# Designing a minibinder for a DUF3368 domain-containing protein

The target is a DUF3368 domain-containing protein from Planctomycetota.

Target sequence: MKKFQFLLLDAGPIIKLFELGIWNDFIKRCDVTISRTVANQAKHASQEFEDIRIDLKPYEKQDLIRIVDVELSIVKTFYDKFDLLYEVIIHPGEKETLAFLCDSSESWQVCAADGAVFRVLGLLGKSGQGISLEEVLKEIGLSRKLEWKYSKRFREKWTHQGQIDSIQNQGQQ

Starting binder sequence: NLERKVAQLERAISQVLREIARLQRAIANAGDDDIEELYNELEDDQEELALIVAAYFEYKRRLKEEQRRSGGRQ

The two are predicted to dock like this:
């Protein structure tokens, strides 16, 4: 039985899983969902590396992963509520992923390597819906030594900052 | 209002710079076991600062252009 039935991956973790050579093992153990924008970002970013090529379409065609589209109106409505600082720090693919998570009735988790994602979750009282790549890999038995931005401590730091922002009535307008 | 947006970014820059200064002091006093994490946190804040500063200069450029189009010299 696969762990994590409602797991969204951001581009950073996707790229890292390919770099580590464990992408195929990972998707056998997790039900992975990825936004179309994030899938395109991972493909584009991989073109800067000669020994890594990322194309997620074959995996989608084989029903090994799920790629979703998010209506632009949903993304816009979600992000109209944030202040300028949050608008500046959130990357485009992250906007789509977070909007999908917050619009859904399911209890999604997002695995990311960008502090802004965890900060938004902390701001919105959704701290339990963020998860680091370190934590996912430990749970599924594929632990690896990872950089700081993939660590549990990185997730905790930025989630906490979002919680502080909320208490101080910052982040939303 | 471009002036308000520039002021918001100036405040955000000041906040991040204060945090960077706090981290630099902590690094100066850190033992070997703690210092790697502090450098990681410093890098995080420096990356955040770069994003905010880039936005600041863009909004300042737009404000200068708006003032020129309105025929206003200060």
């Amino acid at each position: 039985m696969k762990k994590f039935q409602f797991l969204l991956l951001d581009a950073g973790p996707i790229i890292k899983l390919f770099e580590l050579g464990i992408w195929n093992d990972f998707i056998k153990r997790c039900d992975v969902t990825i936004s179309r924008t994030v899938a395109n970002q991972a493909k584009h970013a991989s073109q800067e590396f000669e020994d890594i090529r990322i194309d997620l379409k074959p995996y989608e065609k084989q029903d090994l992963i799920r790629i979703v589209d998010v209506e632009l109106s949903i993304v816009k409505t979600f992000y109209d509520k944030f202040d300028l600082l949050y608008e500046v720090i959130i990357h485009p693919g992250e906007k789509e992923t977070l909007a999908f998570l917050c619009d859904s009735s399911e209890s999604w988790q997002v695995c990311a390597a960008d502090g802004a994602v965890f900060r938004v979750l902390g701001l919105l009282g959704k701290s339990g819906q963020g998860i680091s790549l370190e934590e996912v890999l430990k749970e599924i038995g594929l632990s690896r030594k990872l950089e700081w931005k993939y660590s549990k401590r990185f997730r905790e730091k930025w989630t906490h900052q979002g919680q502080i922002d909320s208490i101080q009535n910052q982040g939303q307008q | 209002n471009l002036e308000r947006k520039v002021a918001q970014l100036e405040r955000a820059i000041s906040q991040v710079l204060r945090e960077i200064a706090r981290l630099q002091r902590a690094i100066a006093n850190a033992g070997d076991d703690d210092i790697e994490e502090l450098y990681n946190e410093l890098e995080d804040d420096q990356e955040e600062l770069a994003l905010i500063v880039a936005a600041y200069f863009e909004y300042k450029r737009r404000l200068k252009e708006e003032q020129r189009r309105s025929g206003g010299r200060q």

All structures and binding outcomes here come from computation rather than measurement.

## Round 1: p.Asn40His + p.Ala50Gly + p.Leu51Glu

In the binder's second helix, Asn40 rests against the target's Trp148, Ala50 has no regular partner, and Leu51 grazes the target's Val88 and Ile89. What happens when all three change?

Computed binding drops sharply, and no reliable bound structure emerges. Glycine may loosen the helix, and glutamate may sit poorly beside hydrophobic residues, but the effects cannot be separated.

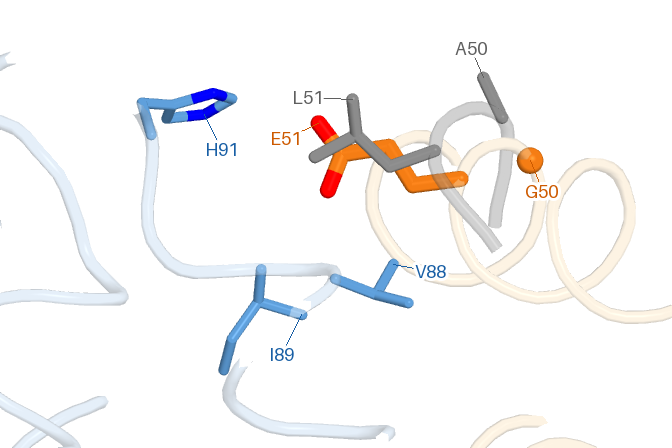
Binder changes p.Leu51Glu and p.Ala50Gly near target Val88, Ile89 and His91, with old side chains gray, new ones orange and target residues blue. Throughout, dashed lines are the polar contacts of just the one model drawn; the text counts only contacts that most of the models share.

## Round 2: p.Asp45Ser + p.Leu51Tyr + p.Ala55His

Binder Asp45 forms a salt bridge with target Lys157, while Leu51 and Ala55 face target Val88. How do a serine and two rings fare here?

They are predicted to impair binding severely, leaving the binder's placement uncertain. The rings may crowd the surface around Val88.

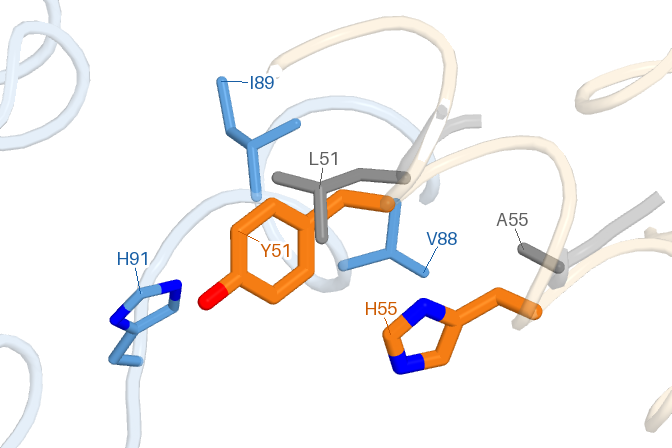
p.Leu51Tyr and p.Ala55His near target Val88, Ile89 and His91.

## Round 3: p.Lys5Ala + p.Asn40Glu

Lys5, in the binder's first helix, leans on target Leu84, and Asn40 on target Trp148. What follows from shortening one and charging the other?

Predicted binding is reduced. Glu40 still meets Trp148, but Ala5 hardly reaches Leu84. Losing the lysine's hydrocarbon stem could be the cost, as could the added charge.

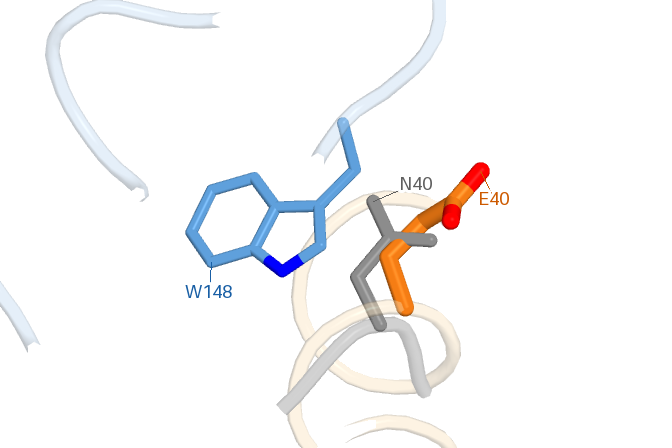
p.Asn40Glu beside target Trp148.

## Round 4: p.Glu41Phe

Binder Glu41 lies against target Trp148 and Lys157, with a backbone hydrogen bond to the latter. What does an aromatic ring do here?

It is predicted to boost binding, and this design becomes the current lead. Phe41 keeps both packing partners, although the hydrogen bond disappears, as does binder Glu37's packing on Trp148. The ring may cover that surface well, but the contacts alone do not explain the gain.

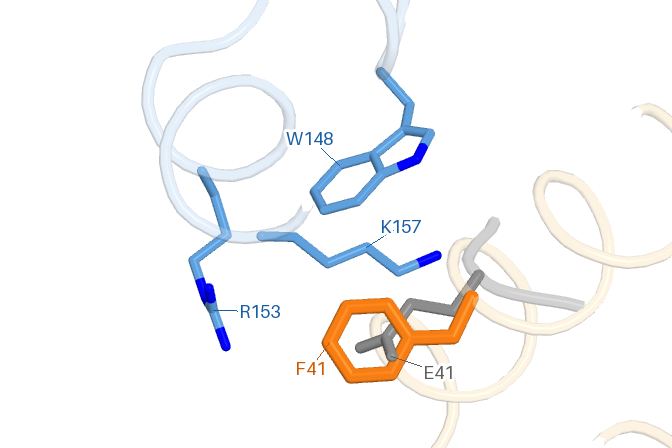
p.Glu41Phe among target Trp148, Arg153 and Lys157.

## Round 5: p.Asp44Asn

Binder Asp44 hydrogen-bonds to target Trp148 and Trp158, packs against them and Phe154, and pairs with Lys157. Can an amide of similar size stand in?

Computed binding falls steeply, with no dependable model of the complex. This lone change suggests that the carboxylate matters, probably because it accepts hydrogen bonds from tryptophans while sitting near a positive charge.

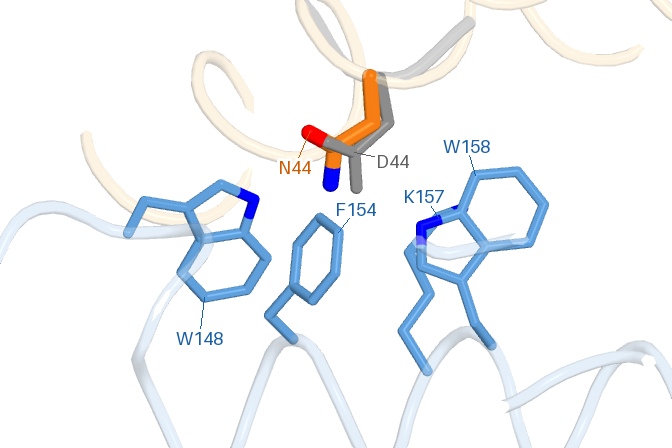
p.Asp44Asn with target Trp148, Phe154, Lys157 and Trp158.

## Round 6: p.Gln8Ile + p.Gln15Glu + p.Asn40Gly

Binder Gln8 touches target Leu84, Gln15 has no lasting partner, and Asn40 meets target Trp148. Where does replacing these amides lead?

The combination is predicted to diminish binding greatly. Neither Ile8 nor Glu15 holds a contact, and Gly40 trades packing for a backbone hydrogen bond to Trp148. Lost packing and a more flexible helix are plausible causes.

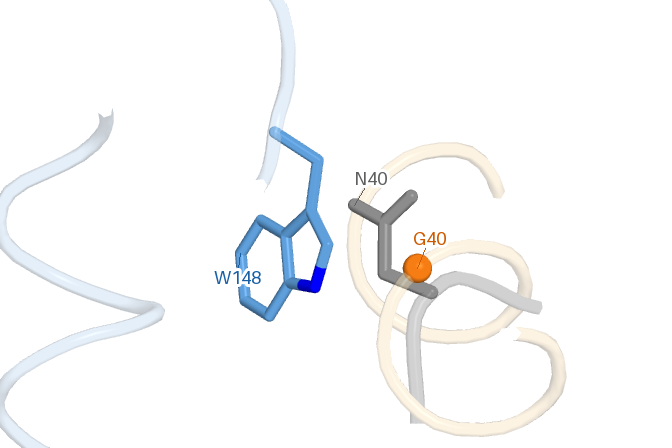
p.Asn40Gly beside target Trp148.

## Round 7: p.Tyr59Trp + p.Arg61Ala

In the current lead, Tyr59 only brushes target Leu84, and Arg61 makes no consistent target contact. What comes of enlarging one and trimming the other?

Computed binding goes up, and both changes are carried forward. Trp59 packs against Leu84, binder Ala12 now meets target Leu85, and position 41 regains its backbone hydrogen bond, though Asp44 stops packing on Trp148. The broader ring may cover the leucine better, but Ala61 could also contribute.

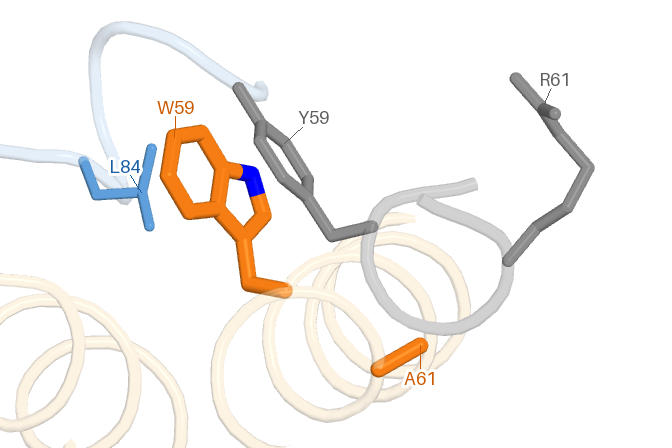
p.Tyr59Trp and p.Arg61Ala, with target Leu84.

## Round 8: p.Gln15Ser + p.Asp44Thr + p.Asp45Glu

Binder Gln15 now hydrogen-bonds to target Gln170. Asp44 bonds to both target tryptophans and, like Asp45, pairs with target Lys157. Will other polar side chains serve?

Predicted binding is greatly reduced. Ser15 loses Gln170, and Phe41 loses its backbone bond. Glu45 keeps its salt bridge, whereas Thr44 retains only a hydrogen bond to Trp148 and packing on Trp158. Given round 5, the missing carboxylate is the likeliest cause.

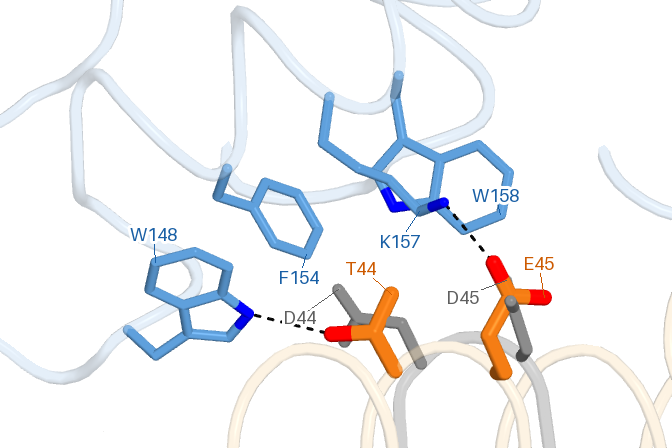
p.Asp44Thr and p.Asp45Glu with target Trp148, Phe154, Lys157 and Trp158.

## Round 9: p.Gln8Thr + p.Leu51Ile + p.Gln74Asn

Binder Gln8 hydrogen-bonds to the backbone of target Leu84, Leu51 skims target Val88, and Gln74 lies free at the chain's end. What do three conservative changes bring?

They are predicted to improve binding, and all join the current lead. Thr8 packs on Asp83 in a target loop, Ile51 still only skims Val88, and Asn74 stays free. Binder Asp44 loses its hydrogen bond to Trp158. Thr8's new contact may help, although no clear explanation stands out.

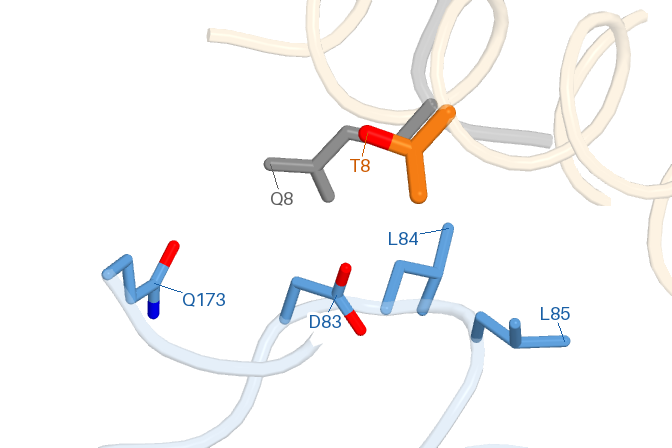
p.Gln8Thr near target Asp83, Leu84 and Leu85.

## Round 10: p.Glu37Arg + p.Asn40Val

Binder Glu37 forms a salt bridge with target Arg153 and, like Asn40, rests on target Trp148. How does the site take a reversed charge and a valine?

Computed binding goes down a long way. Arg37 lies against the like-charged Arg153, Val40 still touches Trp148, and Phe41 loses its backbone bond. Repulsion is a likely cause, perhaps compounded by valine's poor fit in helices.

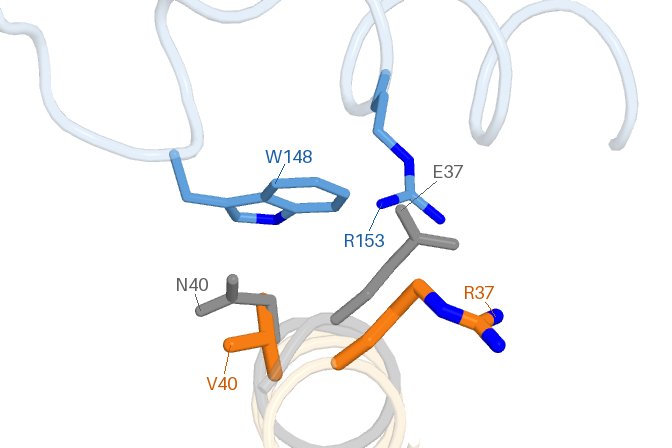
p.Glu37Arg and p.Asn40Val near target Trp148 and Arg153.

## Round 11: p.Phe41Glu + p.Asp45Asn

Binder Phe41 covers target Trp148 and Lys157, and Asp45 pairs with that lysine. What if the negative charge moves one helical turn?

Predicted binding is essentially unchanged, so the current lead stays. Asn45 loses contact, while Glu41 keeps the packing and takes over the salt bridge. The lysine seems to accept a partner from either position.

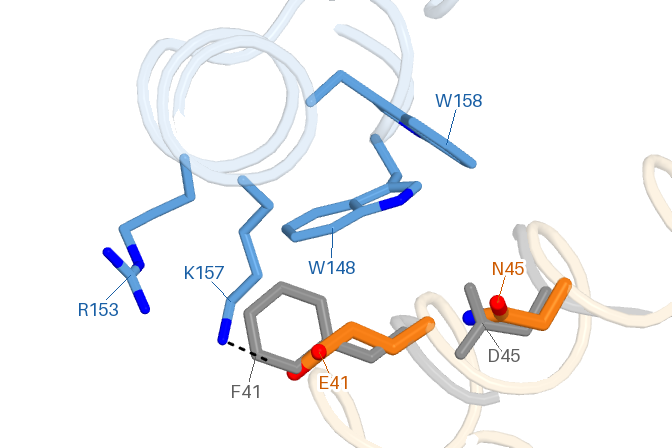
p.Phe41Glu and p.Asp45Asn around target Trp148 and Lys157.

## Round 12: p.Asn29Ala + p.Phe41Glu + p.Glu48Leu

Binder Asn29 has no steady partner, Phe41 lies on target Trp148 and Lys157, and Glu48 pairs with target Arg119 while touching Trp158. What is the net effect of replacing them?

Computed binding holds about level, and nothing is adopted. Ala29 stays free, Glu41 preserves the phenylalanine's contacts, and Leu48 keeps only the Trp158 packing. The Arg119 salt bridge appears dispensable, unless another change offsets its loss.

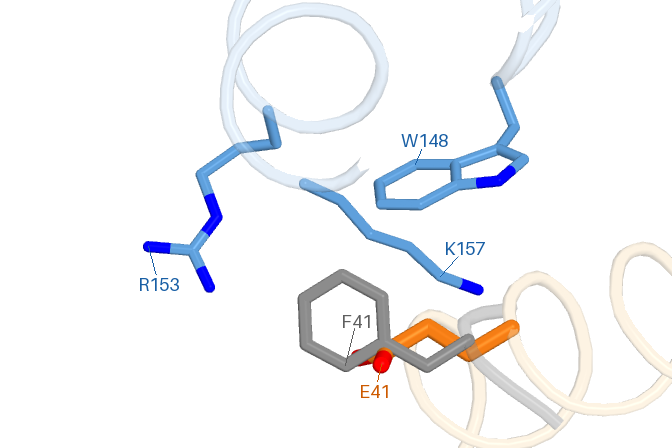
p.Phe41Glu among target Trp148, Arg153 and Lys157.

## Round 13: p.Leu9Val + p.Ala12Asp + p.Asp44Pro

Binder Leu9 and Ala12 touch target Leu84 and Leu85, respectively. Asp44 hydrogen-bonds to target Trp148 and nestles against Phe154, Lys157 and Trp158. How do changes in both patches play out?

They are predicted to diminish binding drastically, and no trustworthy arrangement is found. Proline removes the carboxylate and probably distorts the helix, while Asp12 would put charge against a leucine.

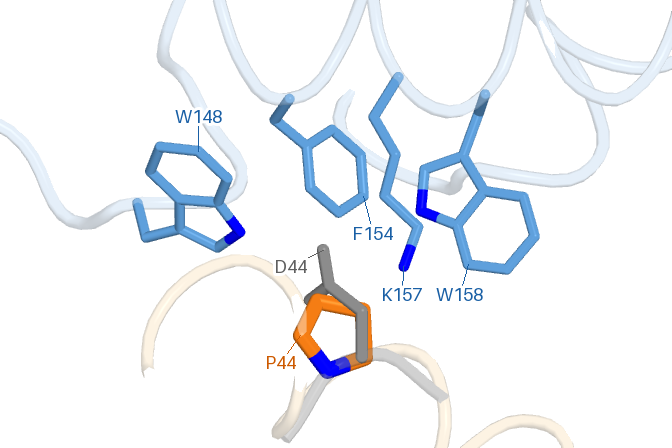
p.Asp44Pro, laid onto the earlier design's pose, with target Trp148, Phe154, Lys157 and Trp158.

## Round 14: p.Phe41Leu + p.Asp45Glu

Binder Phe41 and Asp45 both meet target Lys157, with Phe41 also on Trp148. What do a smaller hydrophobic group and a longer acid do?

Predicted binding is much the same, and the current lead remains. Leu41 keeps the packing without the backbone bond, Glu45 keeps the salt bridge, and binder Asp44 regains its bond to Trp158. In this background, position 41 apparently needs no ring.

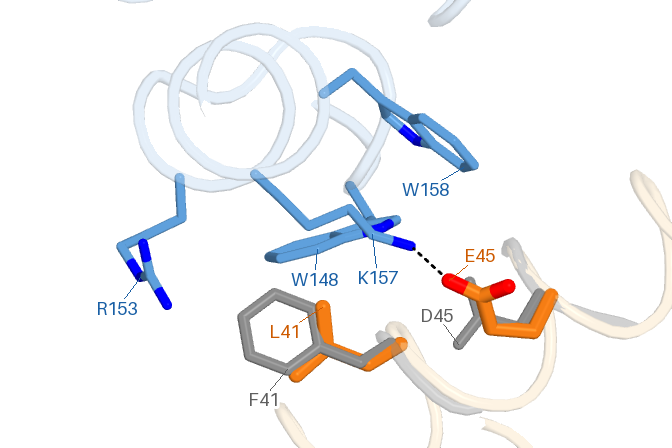
p.Phe41Leu and p.Asp45Glu around target Trp148 and Lys157.

## Round 15: p.Leu9Phe + p.Glu37Pro

Binder Leu9 sits on target Leu84, and Glu37 engages target Trp148 and Arg153. What do phenylalanine and proline make of these positions?

The pair is predicted to impair binding heavily. Phe9 reaches Val88 as well as Leu84, but binder Thr8 loses Asp83, and Pro37 merely packs on Arg153. The lost salt bridge, a disturbed helix or Phe9's bulk could each be responsible.

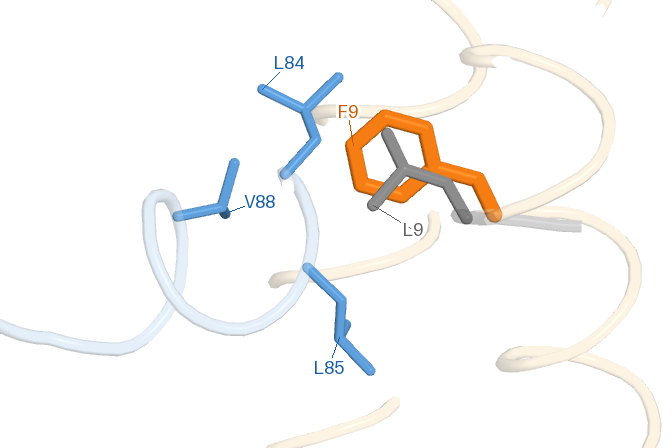
p.Leu9Phe near target Leu84, Leu85 and Val88.

## What this target wants

The best design comes from round 9 and carries p.Gln8Thr + p.Glu41Phe + p.Leu51Ile + p.Tyr59Trp + p.Arg61Ala + p.Gln74Asn. Its predicted binding is greatly improved over the start, with a confidently modelled interface.

Final binder sequence: NLERKVATLERAISQVLREIARLQRAIANAGDDDIEELYNFLEDDQEELAIIVAAYFEWKARLKEEQRRSGGRN

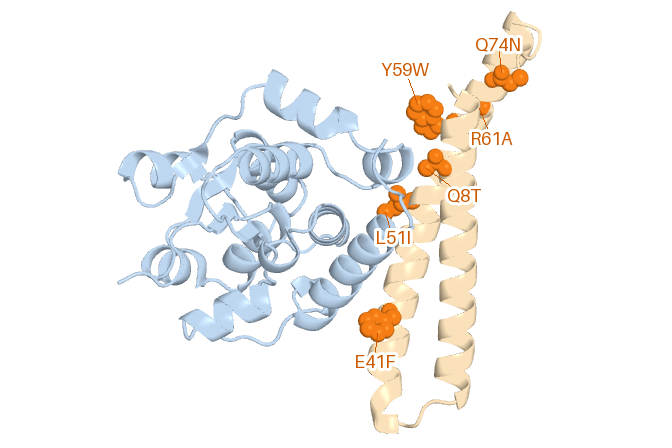
The final complex, with the target pale blue, the binder pale orange and side chains that differ from the start as orange spheres.

Above all, the predictions favor aspartate at binder position 44, amid target Trp148, Phe154, Lys157 and Trp158. They also favor Glu37 opposite target Arg153 and Asn40 against Trp148, though neither was changed alone. Position 41 needs to pack on Trp148 and Lys157: phenylalanine helps at first, but glutamate and leucine match it in later combinations. The acids at 45 and 48 look more negotiable.

Against target Leu84, Leu85 and Val88, the predictions favor hydrophobic packing from binder Leu9, Ile52, Trp59 and the stem of Lys5, with small alanines at 12 and 55. Binder Thr8 meets target Asp83, and Gln15 hydrogen-bonds to target Gln170.

The predictions argue most directly against replacing Asp44. On the weaker evidence of combined changes, they also disfavor positive charge facing Arg153, glycine or proline in the second helix, acids at 12 or 51, and bulky rings at 9, 51 or 55.